# Mutating a minibinder against a pentapeptide repeat protein

The target is a pentapeptide repeat-containing protein from Cyanobacteriota, or possibly one domain of it. The site consists mostly of loops, where aromatic side chains and leucines lie among polar and charged residues.

Target sequence: MGWRIFVTVLWLGWFWLVGSVPATAANLRAVVYYTQTHRCRGCDLSRANLMARDLSWSFLLTANLQQADLRGSNLSHSNLSWARLNGVELRQGNLSASKLLFANLQGANLQGVNFQGANLNSADLRGADVQGVNWRDADVNFADLRGAHSLSVADFQKAQNWETAMLDPEVKQ

Starting binder, 79 residues: EDEADKILEQLEKSAQRAKAKGADKLIEEFINAAQNKKYPKDVRKYAADALKILVERLKDLDEKTVKQVEKIQKAVAKE

In silico complex, binder last:
């Protein structure tokens, strides 16, 4: 009896100090379920720490991954179509053979990301940092890279359908 | 839920097959999906969001189509 009351009071005190706990609490359950199952369709993984994990073959259709930390994680062969990846931290991540159709990657840090064979059709990469990205055989049809940082035109042209991507005028010249 | 996934995956396949010259058909398919009241609300919202993306990226769309997409955006947003 006393232990339960004492633990509850401490938990509530922590709750008030951290703020935004309702969204954080739901996020934590989603993170646990996702890391165990590789499935989180339409779920809230925003700001989650998912760094350096094997998350290959994930089903993340429509998931919210805004500002999540995925540095060095393997998301190869995953379905991230329609996902919100705004401001995601994906440096050195592996997204080879993944689906990212209509995904929102605005402002993402994609330095050194492997998009080999990925489908980025209609993805939004405006303002993303794409230094050192592997574009080989990626499908970038209708993708938007206006305002992307450190785009190598020669490397980007190894992608399929690069001619239809939205690029800054100075890049196309 | 499973129905929404199937519809969204069908829209993905359509977008994957479309080329710049076939964009009018893609726009029409997404308009139909966004306006189909038999579809779940989340599907109609994602279709409307995709239309906004496509209109912004595809050049040479006529004004009638652009205005139609704006109307759809407003209608779906009110739901």
């Amino acid at each position: 009896m006393g232990w339960r009351i004492f633990v509850t009071v401490l938990w509530l005190g922590w709750f008030w100090l951290v703020g935004s706990v309702p969204a954080t609490a739901a996020n934590l359950r989603a993170v646990v379920y996702y890391t165990q199952t590789h499935r989180c369709r339409g779920c809230d993984l925003s700001r989650a720490n998912l760094m350096a994990r094997d998350l290959s073959w994930s089903f993340l259709l429509t998931a919210n991954l805004q500002q999540a930390d995925l540095r060095g994680s393997n998301l190869s062969h995953s379905n991230l179509s329609w996902a919100r990846l705004n401001g995601v931290e994906l440096r050195q991540g592996n997204l080879s053979a993944s689906k990212l159709l209509f995904a929102n990657l605005q402002g993402a840090n994609l330095q050194g990301v492997n998009f080999q064979g990925a489908n980025l059709n209609s993805a939004d990469l405006r303002g993303a940092d794409v230094q050192g990205v592997n574009w080989r055989d990626a499908d970038v049809n209708f993708a938007d890279l206006r305002g992307a940082h450190s785009l190598s035109v020669a490397d980007f042209q190894k992608a399929q359908n690069w001619e239809t991507a939205m690029l800054d005028p100075e890049v196309k010249q | 839920e499973d129905e929404a996934d199937k519809i969204l995956e069908q829209l993905e396949k359509s977008a994957q097959r479309a080329k710049a010259k076939g964009a009018d058909k893609l726009i029409e398919e997404f308009i139909n999906a966004a306006q189909n009241k038999k579809y779940p609300k989340d599907v109609r919202k994602y279709a409307a969001d995709a239309l906004k993306i496509l209109v912004e990226r595809l050049k040479d769309l006529d004004e009638k189509t652009v205005k139609q997409v704006e109307k759809i955006q407003k209608a779906v947003a009110k739901e």

Every structure and change in binding here is predicted, not measured. Each variant is made from, and compared with, the best design so far, called the template. Target residues are labelled as such; all others are the binder's.

## E9N, I53Y and R57M

R57, on helix 3, hydrogen-bonds to the target backbone and forms a salt bridge with target D144; E9 and I53 make only slight contact. How do these mutations affect recognition?

Result: Predicted recognition suffers greatly, and no reliable pose emerges. Methionine cannot make arginine's polar bonds, a plausible cause, though the other mutations may contribute.

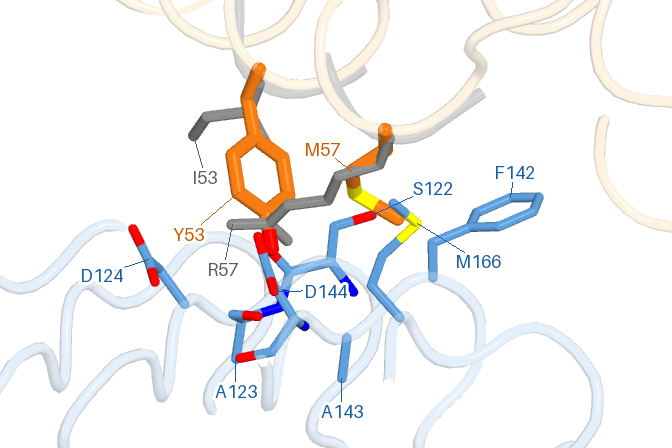
R57M and I53Y overlaid on the template's pose near target S122, F142 and D144, with old side chains gray, new ones orange and target residues blue. Dashes in these pictures mark polar contacts in a single prediction; the text counts only contacts that most of the models share.

## L11I, E12D and A15M

On helix 1, L11 grazes target W82, E12 hydrogen-bonds to target S81, and A15 meets target F102 and N121. How would you characterise the impact on the bound state?

Result: The modelled bound state is destabilised and its pose uncertain. Aspartate may be too short, or methionine too bulky.

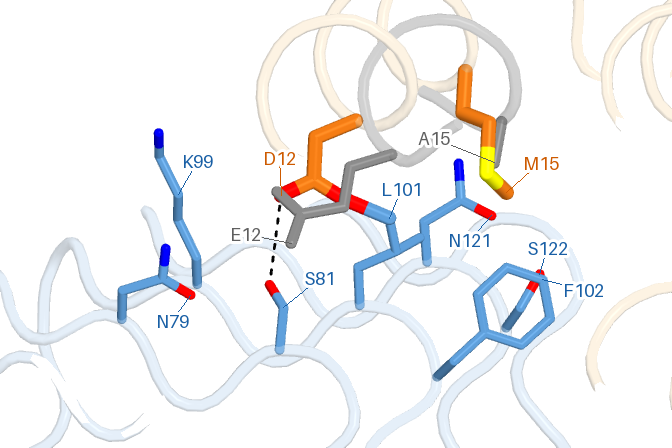
E12D and A15M near target S81, L101, F102 and N121.

## A15S and L54T

A15 rests against target F102, its backbone bonded to target N121, while L54 brushes target S122. Gain, loss or no change?

Result: A large predicted loss, without a dependable pose. Both mutations add hydroxyls where nonpolar side chains may fit better.

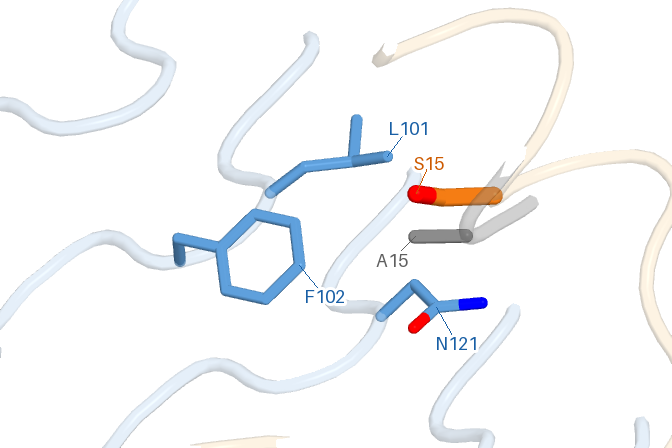
A15S beside target L101, F102 and N121.

## A18W and L58W

Both positions lie in loops: A18 skims target N141 and F142, and L58 leans on the latter. Keep, cut or indifferent?

Result: Indifferent; predicted binding is about flat, so the template stays. Both tryptophans contact target F142, but R57 loses its salt bridge, perhaps offsetting any benefit.

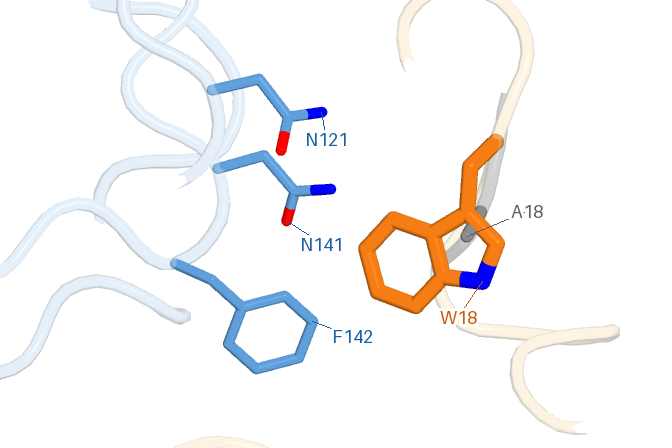
A18W beside target N121, N141 and F142.

## L8D, E12L and I53F

L8 and E12 both lie against target W82, while I53 lightly touches target F102 and S122. What happens to recognition?

Result: Predicted recognition suffers badly, with no trustworthy pose. Placing aspartate's charge against an aromatic ring may be costly, though its effect is not isolated.

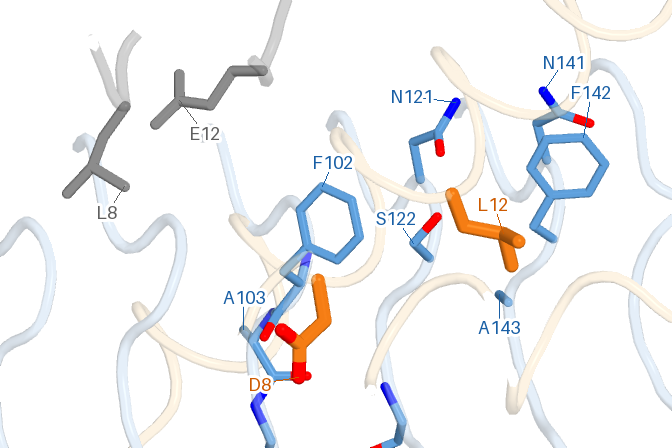
E12L and L8D overlaid on the template's pose, with target F102, N121 and F142.

## I53T and L58V

I53 sits at the fringe of target F102 and S122, and L58 contacts target F142. How does the bound state respond?

Result: It is strongly stabilised in the prediction, and this variant becomes the template. V58 still meets target F142, and T53 grazes target S122. D5 and L8 gain contacts with target F59 and L61 respectively, while R57 loses its salt bridge. The smaller side chains may let the binder settle more snugly.

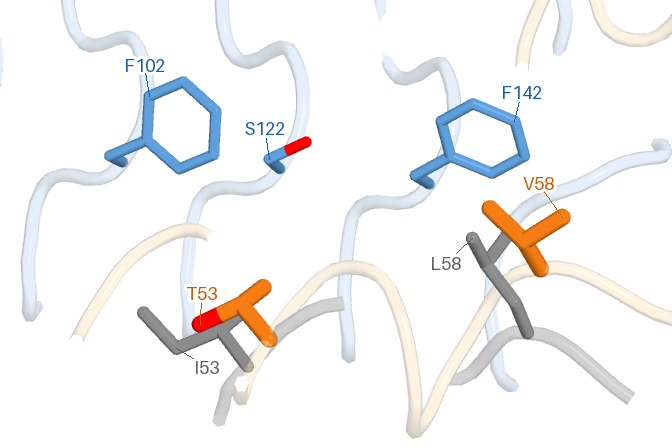
L58V and I53T near target F102, S122 and F142.

## Y46W and V58L

Y46, on helix 3, lies against target T62 and W82, and V58 against target F142. Is this a gain, a loss or neither?

Result: A large computed loss. Both replacements keep those partners, and Q16 gains a hydrogen bond to target N119, but R57 stops packing against target F142. Restoring leucine may undo part of the previous gain, or tryptophan may fit poorly.

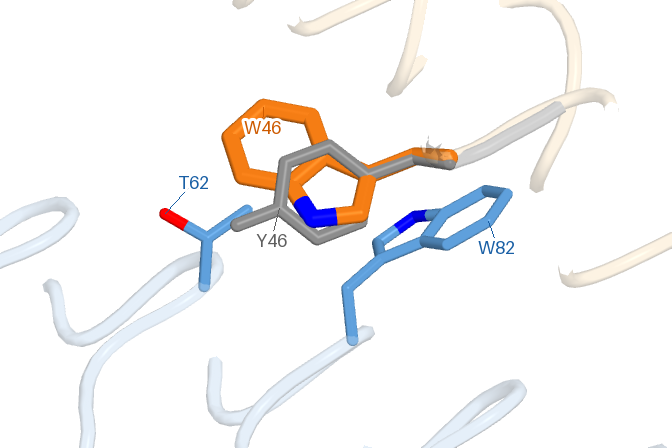
Y46W beside target T62 and W82.

## A23G and R57K

A23, on helix 2, brushes target F142; R57 bonds to the backbone of target S122, A123 and F142. What is the call?

Result: Indifferent; predicted binding hardly moves, and the template stands. G23 has no lasting contact, K57 keeps the backbone bond to target F142, and E56 gains a salt bridge with target R146. Lysine, also long and positive, seems a workable substitute.

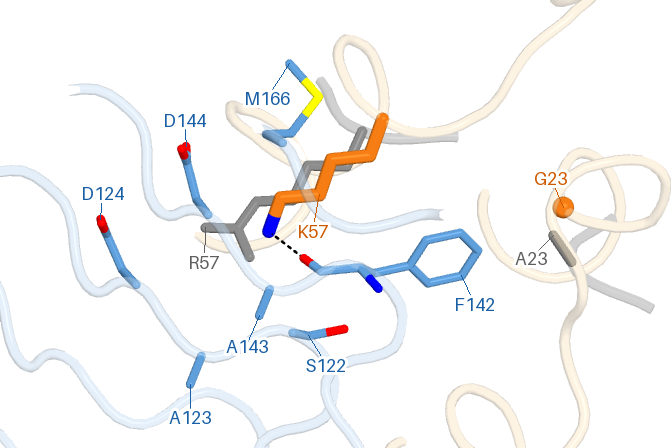
R57K and A23G near target S122, F142, D144 and M166.

## E56Q and R57D

E56 just reaches target M166, while R57 stretches across target F142, D144 and M166. How well does this variant recognise the target?

Result: Far less well, by prediction, and no convincing pose is found. Aspartate probably cannot replace the backbone hydrogen bonds, and target D144 may repel it.

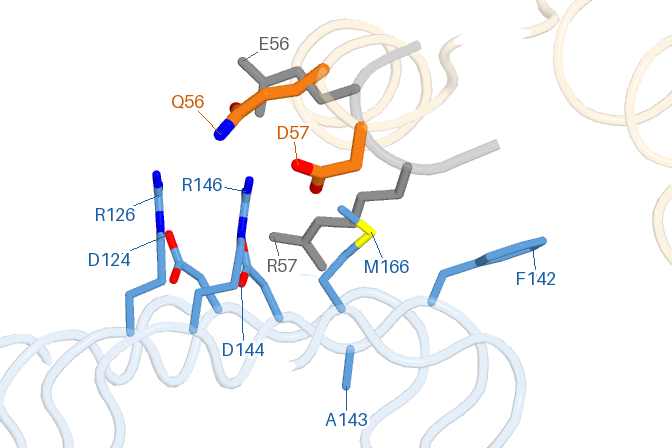
R57D and E56Q overlaid on the template's pose near target D144, R146 and M166.

## E9K, E12F and L54I

E9 contacts target F59, E12 meets target S81 and L101, and L54 touches target F102. What is the impact on the bound state?

Result: The modelled complex is severely destabilised, its pose unresolved. A rigid ring at 12 or a branched residue at 54 might fit badly, but the causes cannot be separated.

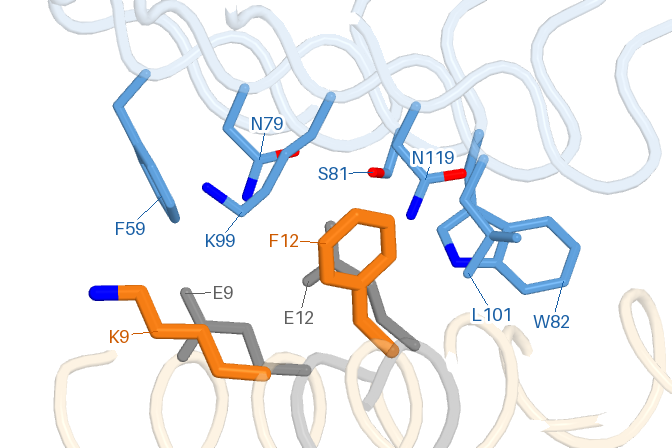
E12F and E9K near target F59, S81, W82 and L101.

## E12M and A50S

E12 hydrogen-bonds to target S81 and touches target L101; A50, on helix 3, rests on target F102. Gain, loss or no change?

Result: A large predicted gain, giving a new template. M12 nestles among target S81, W82, K99 and L101. S50 adds a hydrogen bond to target W82, and both S50 and T53 contact target F102. Flexible methionine probably suits this largely nonpolar patch, while serine's small hydroxyl can pair with the tryptophan ring's NH. Either or both could be responsible.

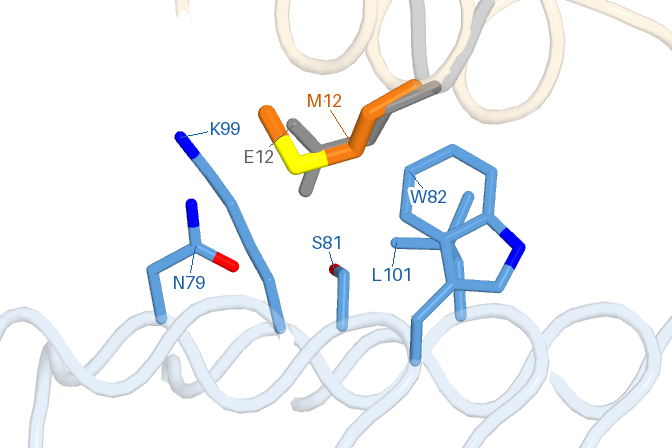
E12M among target S81, W82, K99 and L101.

## L8W and A15G

L8 sits against target L61 and W82, and A15's backbone bonds to target N121. Keep, cut or indifferent?

Result: Cut; predicted binding worsens sharply, leaving the pose uncertain. Tryptophan may crowd the site, and glycine may loosen helix 1.

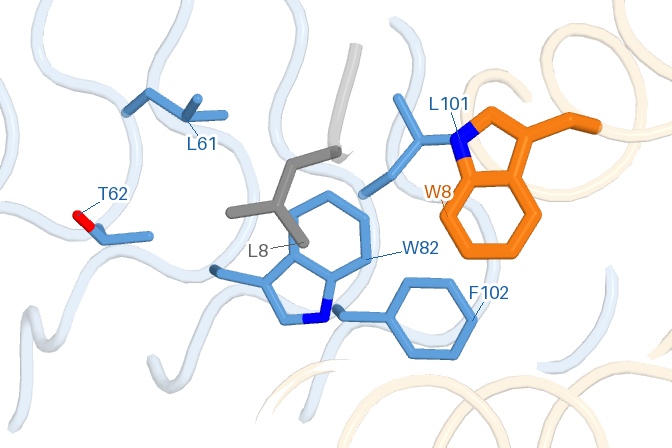
L8W overlaid on the template's pose near target L61, T62 and W82.

## F30W and Y46R

F30, on helix 2, touches target W82 and F102; Y46 touches target T62 and W82. What is the effect on recognition?

Result: Predicted recognition suffers greatly. Both new residues keep the same partners, so the contacts do not explain the drop.

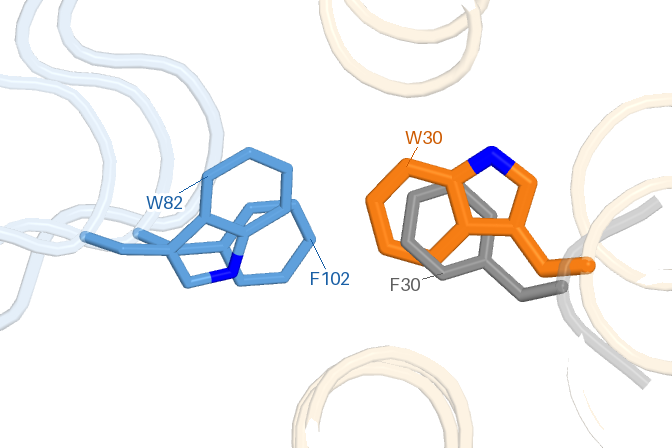
F30W beside target W82 and F102.

## K19E and A20L

These loop residues both graze target N141, and A20 also brushes target F142 and T164. How does the bound state fare?

Result: It is strongly destabilised in the model. E19 makes no persistent contact, while L20 rests on target T164. The loop may tolerate charge reversal or bulk poorly, though the contacts give no clear reason.

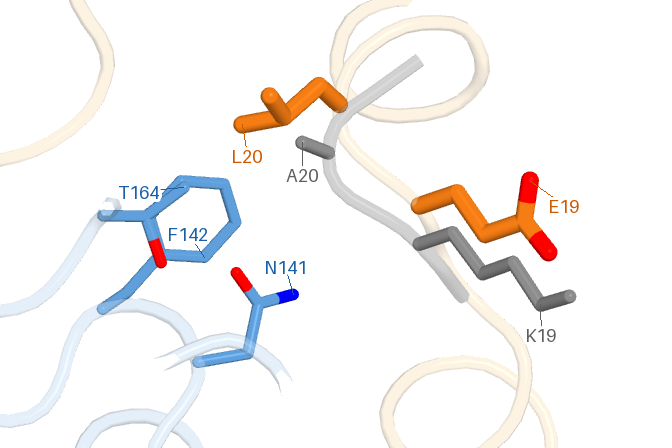
A20L and K19E near target N141, F142 and T164.

## E9M, Y46F and L54M

E9 skims target F59, Y46 meets target T62 and W82, and L54 meets target F102. Does binding gain, lose or hold?

Result: It loses heavily in the prediction. F46 and M54 keep their partners, M9 grazes target N79, and F30 loses target W82. Every variant replacing Y46 has fared badly, suggesting that tyrosine matters, although it never changes alone.

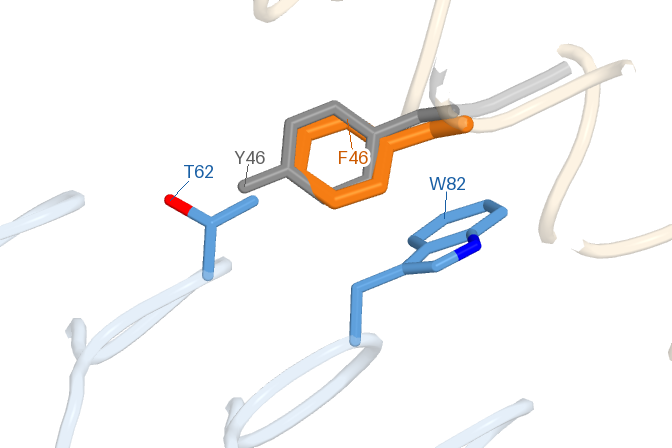
Y46F beside target T62 and W82.

## A15R and S50D

A15's backbone hydrogen-bonds to target N121, and S50 bonds to target W82. What is the call on this pair?

Result: Cut; expected binding is much weaker, with no reliable pose. Both positions probably lack room for a larger, charged side chain.

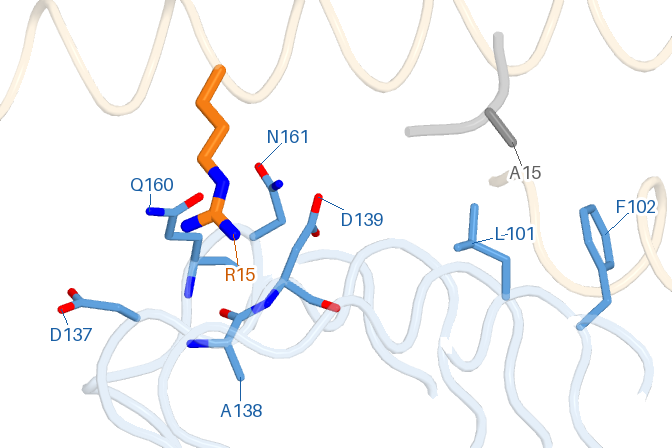
A15R overlaid on the template's pose, with target L101, F102 and D139.

## E9F, K41L and D42E

E9 lightly touches target F59, while K41 and D42, on helix 3, make no sustained target contact. How does recognition change?

Result: Predicted recognition improves, and this variant becomes the template. F9 packs against target F59, E42 forms a salt bridge with target R41, and L41 remains without steady contact. D5 stops packing against target R41, and F30 against target W82. Aromatic pairing and glutamate's longer reach plausibly outweigh those losses.

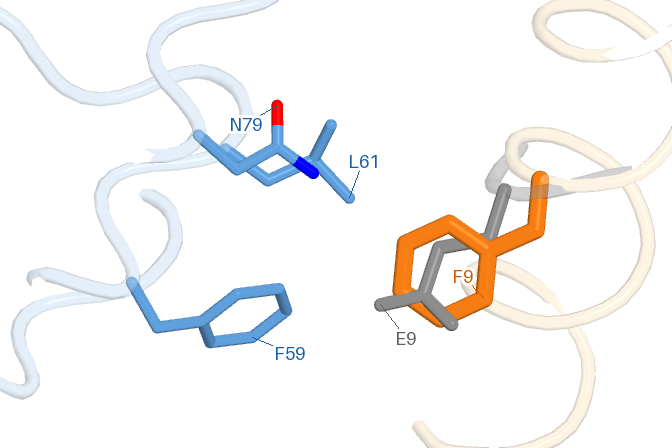
E9F beside target F59, L61 and N79.

## What does this target want from a binder?

The best design carries E9F, E12M, K41L, D42E, A50S, I53T and L58V. It is predicted to bind far better than the start, with a confidently modelled interface.

Final sequence: EDEADKILFQLMKSAQRAKAKGADKLIEEFINAAQNKKYPLEVRKYAADSLKTLVERVKDLDEKTVKQVEKIQKAVAKE

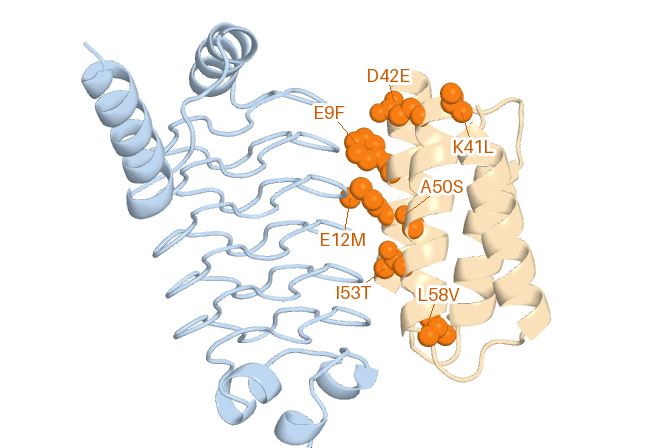
The final complex, with the target pale blue, the binder pale orange and side chains that differ from the start as orange spheres.

The predictions favor covering the target's aromatic residues: F9 on target F59; L8, M12 and Y46 on target W82; F30, T53 and L54 on target F102; and compact V58 on target F142. Around these, they favor acidic D5 and E42 beside target R41, a small hydroxyl at 50 for target W82, and a long, positive residue at 57 to bond with the target backbone.

They also favor keeping alanine at 15, tyrosine at 46 and leucine at 8 and 54, while avoiding aromatic rings at 12 and 53 and aspartate at 8, 12, 50 or 57. Because every variant combines mutations, these preferences for single positions remain inferences.